The target was a DUF2384 domain-containing protein: MAGQLQDVSIPHDVQERTALVTFIKIAEAWGLTTDQQIVLLGAPARSTFFKWKKEGGAIPSDTLERISHVFSIYKCLNILFPDPQRADQWIKRENKYWHGRSALDHMMKGRMADLIDVRRYLDAQRGG

The starting binder was a nanobody (numbered sequentially along the chain): EVQLVESGGGLVQAGGSLRLSCVASGINAALHIIAWYRQPPGNERDWVATIFGRLTAYADSVKGRFTVSRDNAKNTLYLQMNSLEPEDTATYYCWDVNNNIWGQGTLVTVSS

A model of the two together, with the target as the first chain:
């Protein structure tokens, strides 16, 4: 019974495409521009971003990590806010924690740590 | 143990409809990214649709014909397939992206 716990072999670009498609749907729900999406992904070249959307392709591990933080943020928002409109609008709302800037404004600084900051803020609101 | 079990596959004539089910156990499917994939005979698995919370996304080839949904009380995902074409013939799988767990698949055959 060797390999009973082995990962099922699937094309690498297939997994990355599912992650990217899900990220884009979140970004659409939040009303993000293409430029804002690119910043969240670690500022790939625009041509690279559109190639990923159209054809797939190797997505860097840094970008996949950023996407996972965005997934966690989206999940937390939908736990915290049963009203979908409030959940989707929160990312753009002014927030005292960031001195009147939104969580989105904070994330637009472009560092991985900025995404993690928003994720940690939301985790603290859930049970913190 | 996380398990996904697909069902509802079968033989259907072109233009027909079919609803697939994916029963999840060991997870709360509402909190996971769940995707439908299909594998046509002799080909690689192709992405069909994804559901995460209330967000849904579809491959261009199925938009307008397929709808993914979830019944939280039954912890079950559905893929409603309308206006089926012979090119939709495939084994259909559900996939828990968070845990990298696949179901065993359900065969859909669309005849002319």
């Amino acid at each position: 019974m060797a390999g009973q716990l082995q990962d099922v072999s699937i094309p690498h670009d297939v997994q990355e495409r599912t992650a990217l498609v899900t990220f884009i749907k979140i970004a659409e729900a939040w009303g993000l521009t293409t430029d804002q999406q690119i910043v969240l992904l670690g500022a790939p070249a625009r041509s690279t971003f559109f190639k990923w959307k159209k054809e797939g392709g190797a997505i860097p591990s840094d970008t996949l990590e950023r996407i996972s933080h965005v997934f966690s943020i989206y999940k937390c928002l939908n736990i915290l806010f049963p009203d979908p409109q409030r959940a989707d609008q929160w990312i753009k709302r002014e927030n005292k924690y960031w001195h009147g800037r939104s969580a989105l404004d904070h994330m637009m600084k472009g560092r991985m740590a900025d995404l993690i900051d928003v994720r940690r803020y939301l985790d603290a609101q859930r049970g913190g | 143990e996380v398990q996904l079990v697909e069902s509802g596959g079968g033989l259907v004539q072109a233009g027909g409809s079919l609803r697939l089910s994916c029963v999840a156990s060991g997870i709360n499917a509402a909190l996971h990214i769940i995707a439908w994939y299909r594998q046509p005979p002799g080909n690689e698995r192709d992405w069909v649709a994804t559901i995460f919370g209330r967000l849904t996304a579809y491959a261009d080839s199925v938009k307008g014909r397929f709808t993914v949904s979830r019944d939280n009380a039954k912890n079950t995902l559905y893929l409603q397939m309308n206006s089926l074409e012979p090119e939709d013939t495939a084994t259909y799988y559900c996939w828990d992206v968070n845990n990298n767990i696949w179901g065993q698949g359900t065969l859909v055959t669309v005849s002319s």

All structures and effects came from comparing computationally predicted complexes, and none was measured.

The first mutant combined R54K and T56R in the binder's CDR2. R54 had formed a salt bridge with target D88, hydrogen-bonded to N78 and the P84 backbone, and rested against P84; binder T56 had only grazed target K25. Our model suggested that the pair severely hindered recognition of the target. No reliable pose emerged. Lysine may have failed to reproduce arginine's branched hydrogen bonding, or R56 may have repelled target K25.

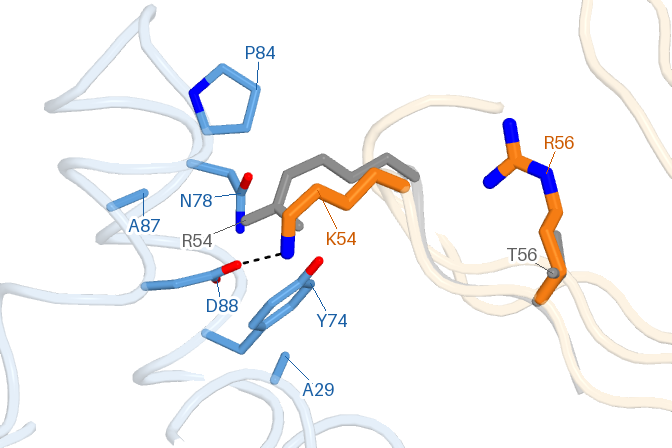
R54K and T56R near target N78, P84 and D88, with old side chains gray, new ones orange and target residues blue. The close-ups each come from a single predicted structure, whose polar contacts are dashed; only those that persist from model to model count as bonds in the text.

The starting design remained the reference for L31A, R54H and T56I, which altered the same two positions and a CDR1 leucine lying against target K75. The predicted consequence was weakened binding. H54 hydrogen-bonded to target Y74, N78 and D88 but formed no salt bridge, while A31 scarcely reached target K75 and I56 stayed peripheral. The lost charge pair or the shorter side chain at 31 could have been responsible.

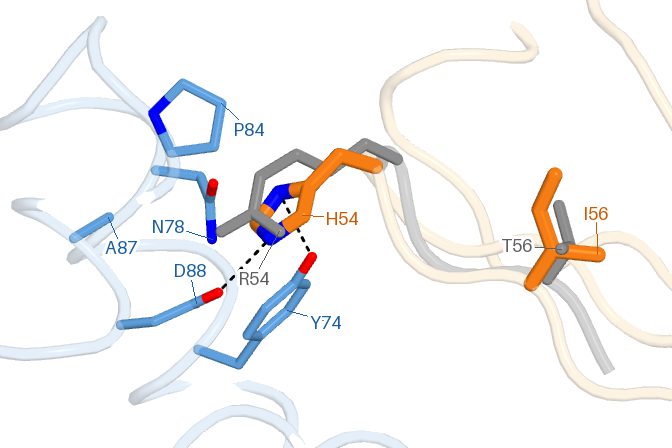
R54H and T56I with target Y74, N78, P84 and D88.

I33F enlarged a CDR1 residue that had leaned on target F71. In this mutant, interaction with the target was predicted to be disfavoured. F33 reached target T18, A19 and T22 as well as F71, so the contacts did not explain the decline; the ring may have fitted poorly among its neighbours.

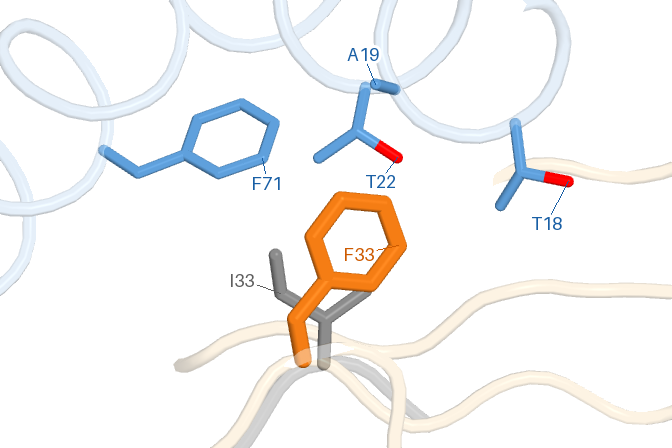
I33F with target T18, A19, T22 and F71.

R54F placed an aromatic ring where the binder's arginine had engaged target N78, P84 and D88. Predicted affinity went down. F54 lay against target N78 and P84, and its backbone bonded to Y74, but the N78 hydrogen bond and D88 salt bridge were gone. Packing alone apparently could not replace polar bonds at this site.

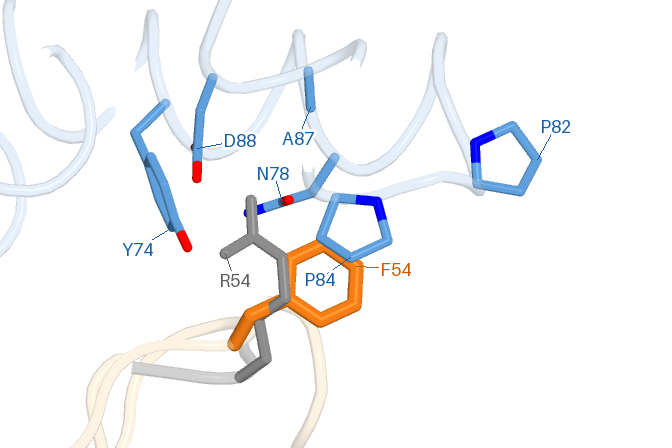
R54F with target Y74, N78, P84 and D88.

N98E introduced a negative charge at a CDR3 position that had made no persistent target contact. Compared with the reference, it was predicted to enhance affinity. E98 formed a salt bridge with target K75, which also gained a hydrogen bond to the backbone of binder L31. The longer, acidic side chain probably both reached and oriented the lysine. This mutant became the reference.

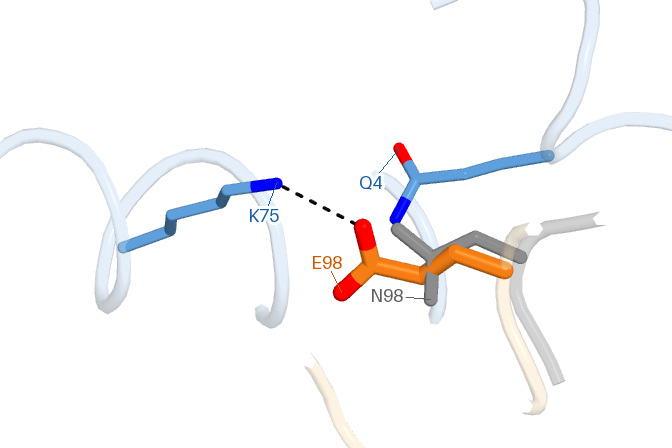
N98E with target Q4 and K75.

W95L and N100M were made together in CDR3. In the reference, W95 had covered target I10, Q15 and T18, and N100 had hydrogen-bonded to target S9. The modelled interface was likely about as good as that of the reference. L95 made no lasting contact, whereas M100 settled against target P11 and V14, and binder L31 reached target I79. New nonpolar contacts may have offset the missing tryptophan. Neither swap was kept.

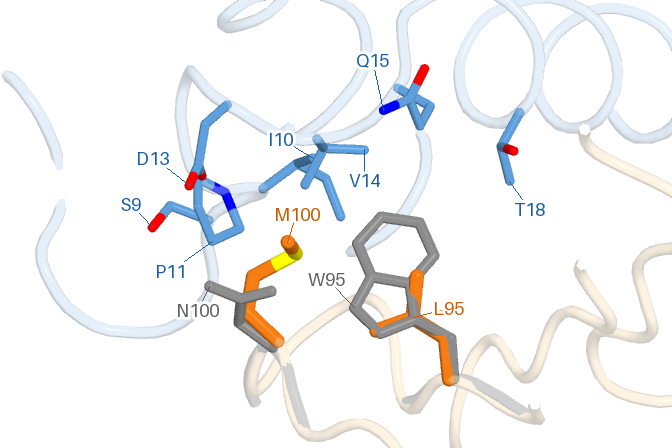
W95L and N100M with target S9, P11, V14, Q15 and T18.

L55N put a polar side chain of similar size in place of the CDR2 leucine nestled among target K25, I26 and Y74. Our model suggested that this greatly hindered recognition. N55 hydrogen-bonded to target Y74 but lost the leucine's packing, and binder F52 lost touch with target K75. An amide was probably a poor match for this largely nonpolar surface.

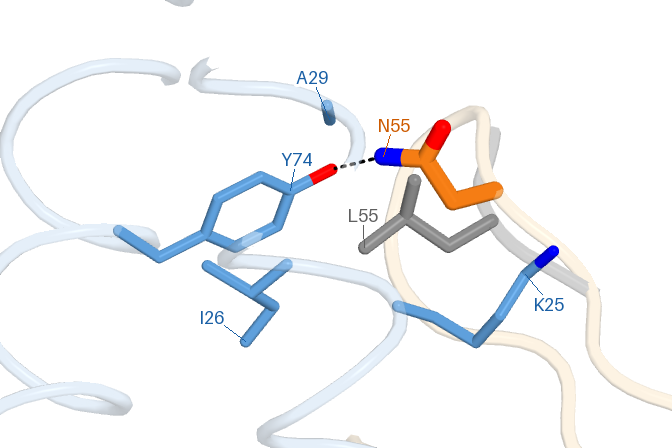
L55N with target K25, I26, A29 and Y74.

The next mutant carried H32Y, F52L and L55P. Binder H32 had lacked a stable partner, F52 had spanned target T22, I26, F71, Y74 and K75, and L55 had occupied the adjoining patch. The computed consequence was much weaker binding. The pose shifted: L52 retained only target T22 and Y74, while P55 and Y32 merely brushed the target. Reduced CDR2 packing was a plausible cause, although proline might also have distorted the loop.

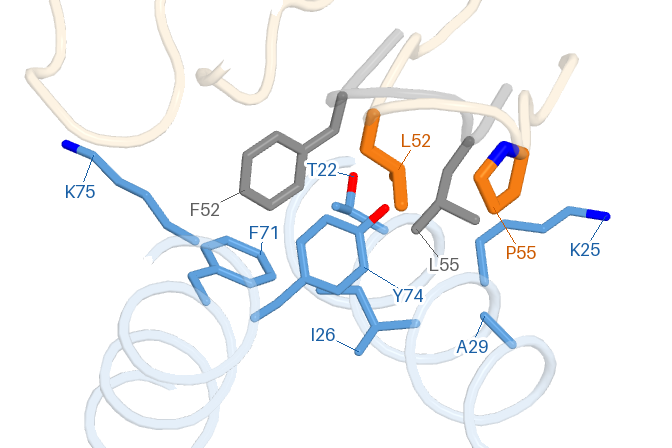
F52L and L55P with target T22, I26, F71 and Y74.

L31W, F52W and T56Q enlarged three binder residues. The L31 backbone had bonded to target K75, F52 had covered the patch around target F71 and Y74, and T56 had skimmed target K25. With these swaps, interaction was expected to be strongly disfavoured. W52 kept the same partners, Q56 remained marginal, and W31 lay against target K75 and N78, but binder E98 lost its salt bridge. Bulk beside target K75 may have disrupted that pairing, though no swap was isolated.

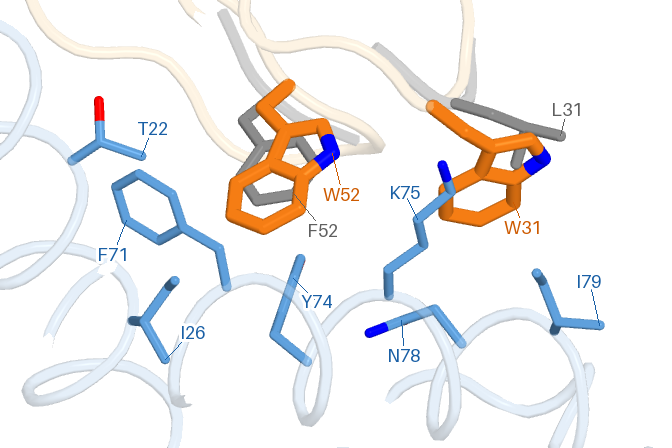
F52W and L31W with target F71, Y74, K75 and N78.

F52N, L55H and A57V changed the two CDR2 residues that had shared target I26 and Y74, along with an alanine resting on target K25. Predicted affinity fell sharply. The binder could not be placed with confidence, so its new contacts were unknown. Making two central hydrophobic residues more polar was a likely cause, consistent with L55N.

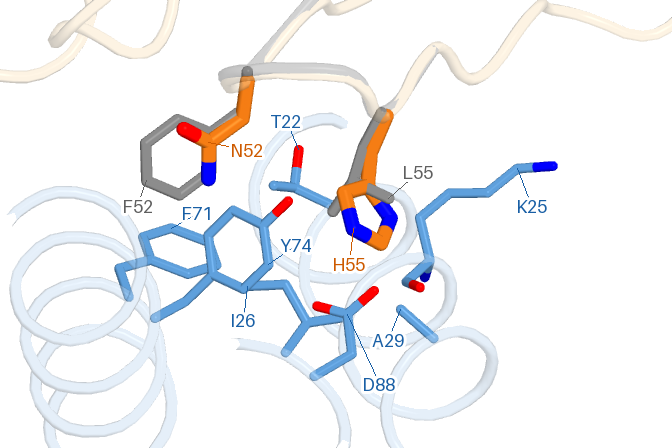
F52N and L55H, laid onto the reference pose, with target K25, I26, F71 and Y74.

I33E and L55F replaced the binder's contact with target F71 and its leucine beside target K25, I26 and Y74. Relative to the reference, the pair was predicted to reduce affinity greatly. Again there was no dependable pose. A charge next to target F71, an oversized ring at binder position 55, or both could have been at fault.

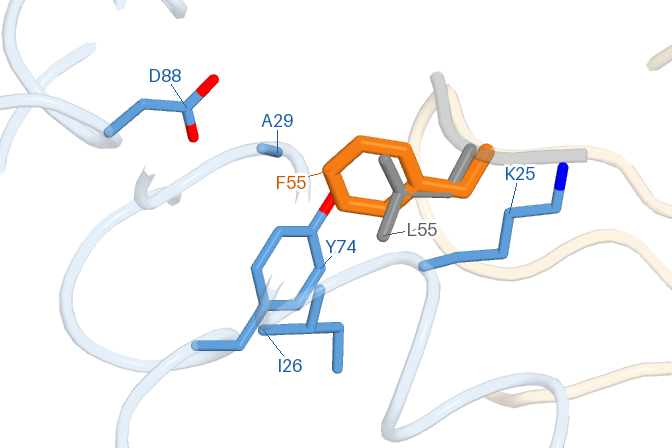
L55F with target K25, I26, A29 and Y74.

E98R and N100D altered the charges of CDR3, where E98 had paired with target K75 and N100 had bonded to target S9. The modelled interface was likely far worse than that of the reference. R98 brought positive charge close to target K75, which lost its bond to the binder's L31 backbone, and D100 only grazed target Q15. Repulsion in place of a salt bridge fitted the N98E result, although N100D may have contributed.

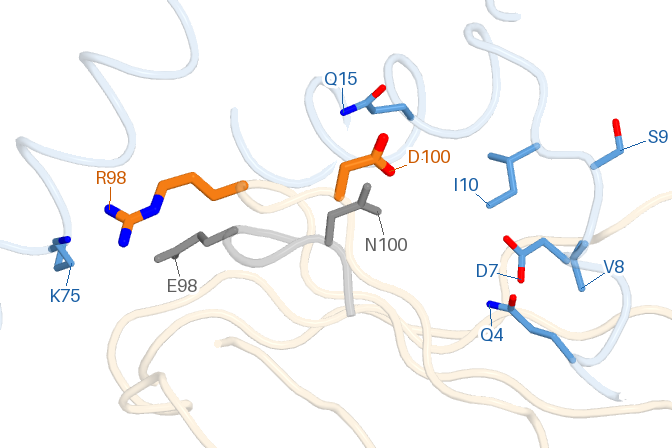
E98R and N100D with target S9, Q15 and K75.

H32D and V97F changed two lightly engaged binder residues: H32 had made no consistent contact, and V97 had just reached target T18. Our model suggested that the pair greatly enhanced recognition. F97 sat against target Q15, T18, A19 and F71, while D32 brushed target K75. Binder L31 and I33 gained packing on target K75 and T22, respectively, although the E98 salt bridge, the L31 backbone bond and the contact of W95 with target I10 were lost. The ring probably filled vacant space, and the aspartate may have complemented the lysine; their shares were not separated. Both swaps entered the reference.

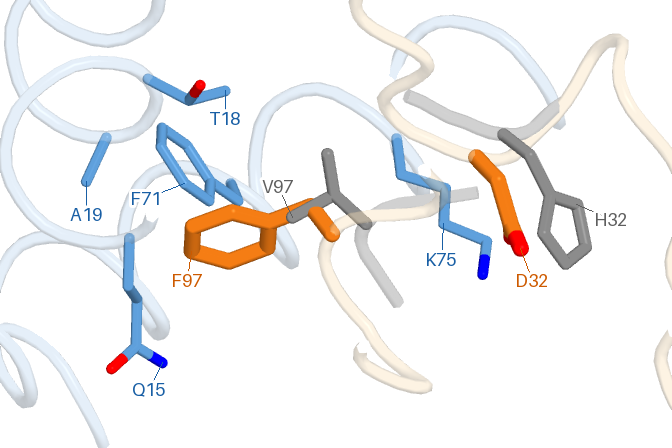
V97F and H32D with target Q15, T18, A19, F71 and K75.

A30N, G53L and N99R changed one residue in each CDR, none of which had held a steady target contact. The predicted consequence was strengthened binding. L53 packed against target Y74 and N78, whereas N30 and R99 remained unengaged. Binder E98 and the L31 backbone regained their bonds to target K75. Extension of the hydrophobic CDR2 surface was the simplest explanation, though indirect effects of the other swaps were possible. All three were carried forward into the reference.

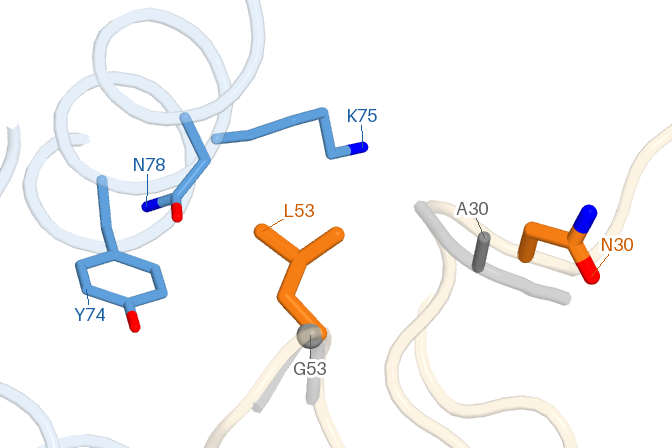
G53L and A30N with target Y74, K75 and N78.

L55Y substituted a phenol ring for the binder leucine adjoining target K25, I26 and Y74. In this mutant, interaction was predicted to be heavily disfavoured. Y55 touched target A29 and Y74 and hydrogen-bonded to D88, but left K25 and I26. Binder F52 also lost its packing on target F71, as did L31 on target K75. Tyrosine seemed too large for the leucine's niche and, as with asparagine, a new hydrogen bond did not compensate.

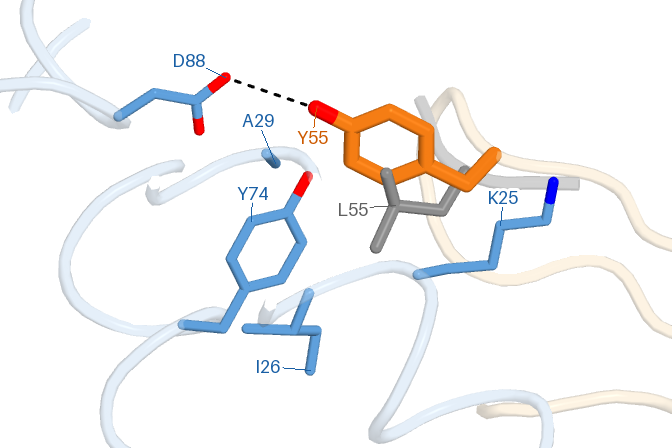
L55Y with target K25, I26, A29, Y74 and D88.

I33F and F97G moved a phenylalanine from CDR3 to CDR1. I33 had touched target T22 and F71, and F97 had covered target Q15, T18, A19 and F71. Predicted affinity stayed about the same. G97 made almost no contact, but F33 reached target V8, T18, T22 and F71. Target K75 traded contacts with binder L31 and F52 for a D32 salt bridge and L53 packing. Because I33F alone had been unfavourable, its ring may have needed the room that glycine left. The reference was unchanged.

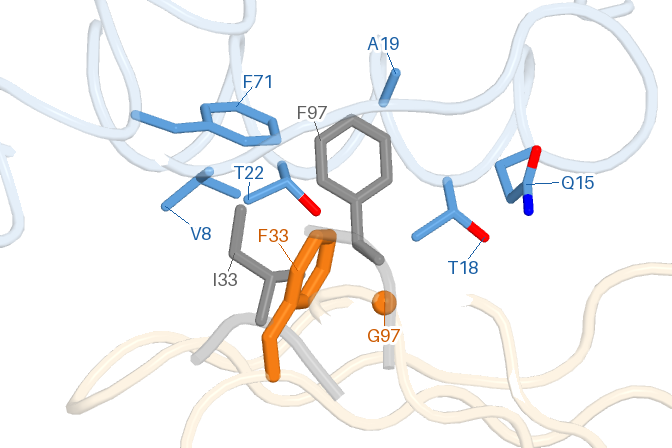
I33F and F97G with target V8, T18, T22 and F71.

I33N placed a small amide where the binder's isoleucine had met target T22 and F71. Compared with the reference, it was predicted to roughly preserve affinity. N33 hydrogen-bonded to target K75, which gained contact with binder L53 and lost it with L31; binder W95 also parted from target Q15. The new bond may have balanced the lost contacts. The swap was not retained.

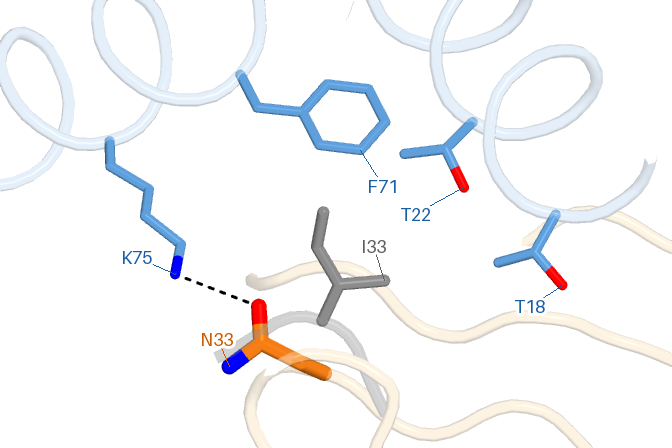
I33N with target T18, T22, F71 and K75.

N30S, F97L and E98N replaced the binder's unengaged N30, its ring against target Q15, T18, A19 and F71, and its salt bridge to target K75. The modelled interface was likely on a par with that of the reference. L97 kept target T18 and A19, while S30 and N98 had no stable partners. Target K75 gained packing from binder L53 but lost F52 and the L31 backbone bond. The contacts did not fully explain this tolerance; leucine may have sufficed, and nearby D32 may have made E98 less necessary. These swaps were not kept.

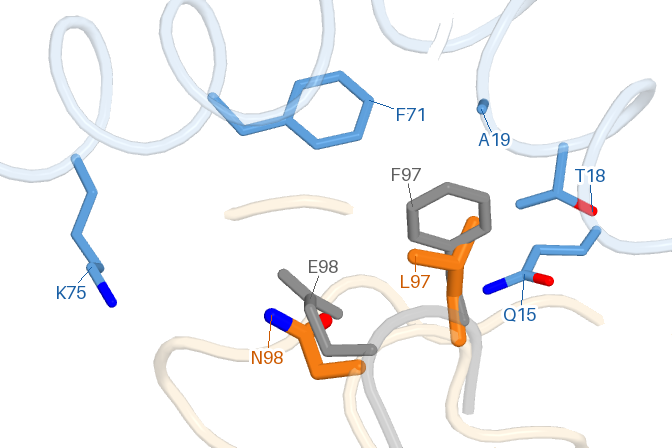
F97L and E98N with target T18, A19, F71 and K75.

The best design overall carried A30N, H32D, G53L, V97F, N98E and N99R. It had a confidently modelled interface and was predicted to bind far better than the starting nanobody.

Its sequence was: EVQLVESGGGLVQAGGSLRLSCVASGINANLDIIAWYRQPPGNERDWVATIFLRLTAYADSVKGRFTVSRDNAKNTLYLQMNSLEPEDTATYYCWDFERNIWGQGTLVTVSS

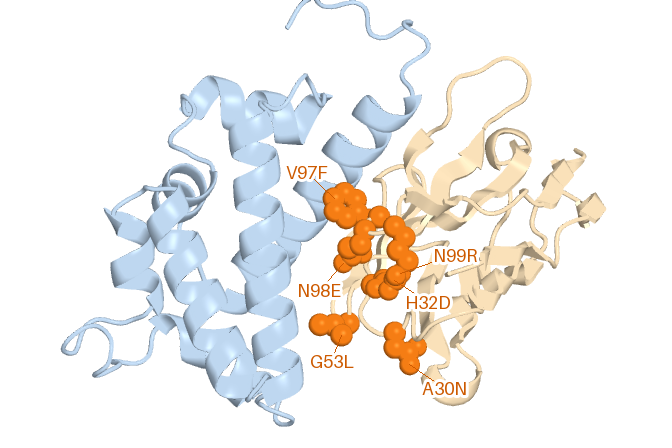
The final complex, with the target pale blue, the binder pale orange and side chains differing from the start as orange spheres.

Taken together, the predictions favoured a hydrophobic CDR2 core on the helical surface around target I26, F71 and Y74. This meant phenylalanine at binder position 52, although it was only varied in combination, leucine at 55, and probably leucine at 53. At the edge of this core, arginine at 54 best suited target N78 and D88. Binder framework residues Y37, W47 and W102, never varied, lined the target helix from V14 to V21.

The predictions also favoured a sizeable nonpolar side chain against target T18 and A19. Binder F97 supplied it, and mutants with L97, or with F33 beside G97, fared similarly. Acidic character near target K75 was preferred, from binder E98 and possibly D32, though the E98 salt bridge appeared dispensable in the improved background. Binder position 33 tolerated asparagine there, and W95 could be exchanged together with N100.

By these predictions, the changes to avoid were polar or aromatic replacements for binder L55, loss of R54, and a ring at 33 without room made at 97. Combined mutants also argued against replacing F52, placing glutamate at 33, or bringing tryptophan or a positive charge up against target K75.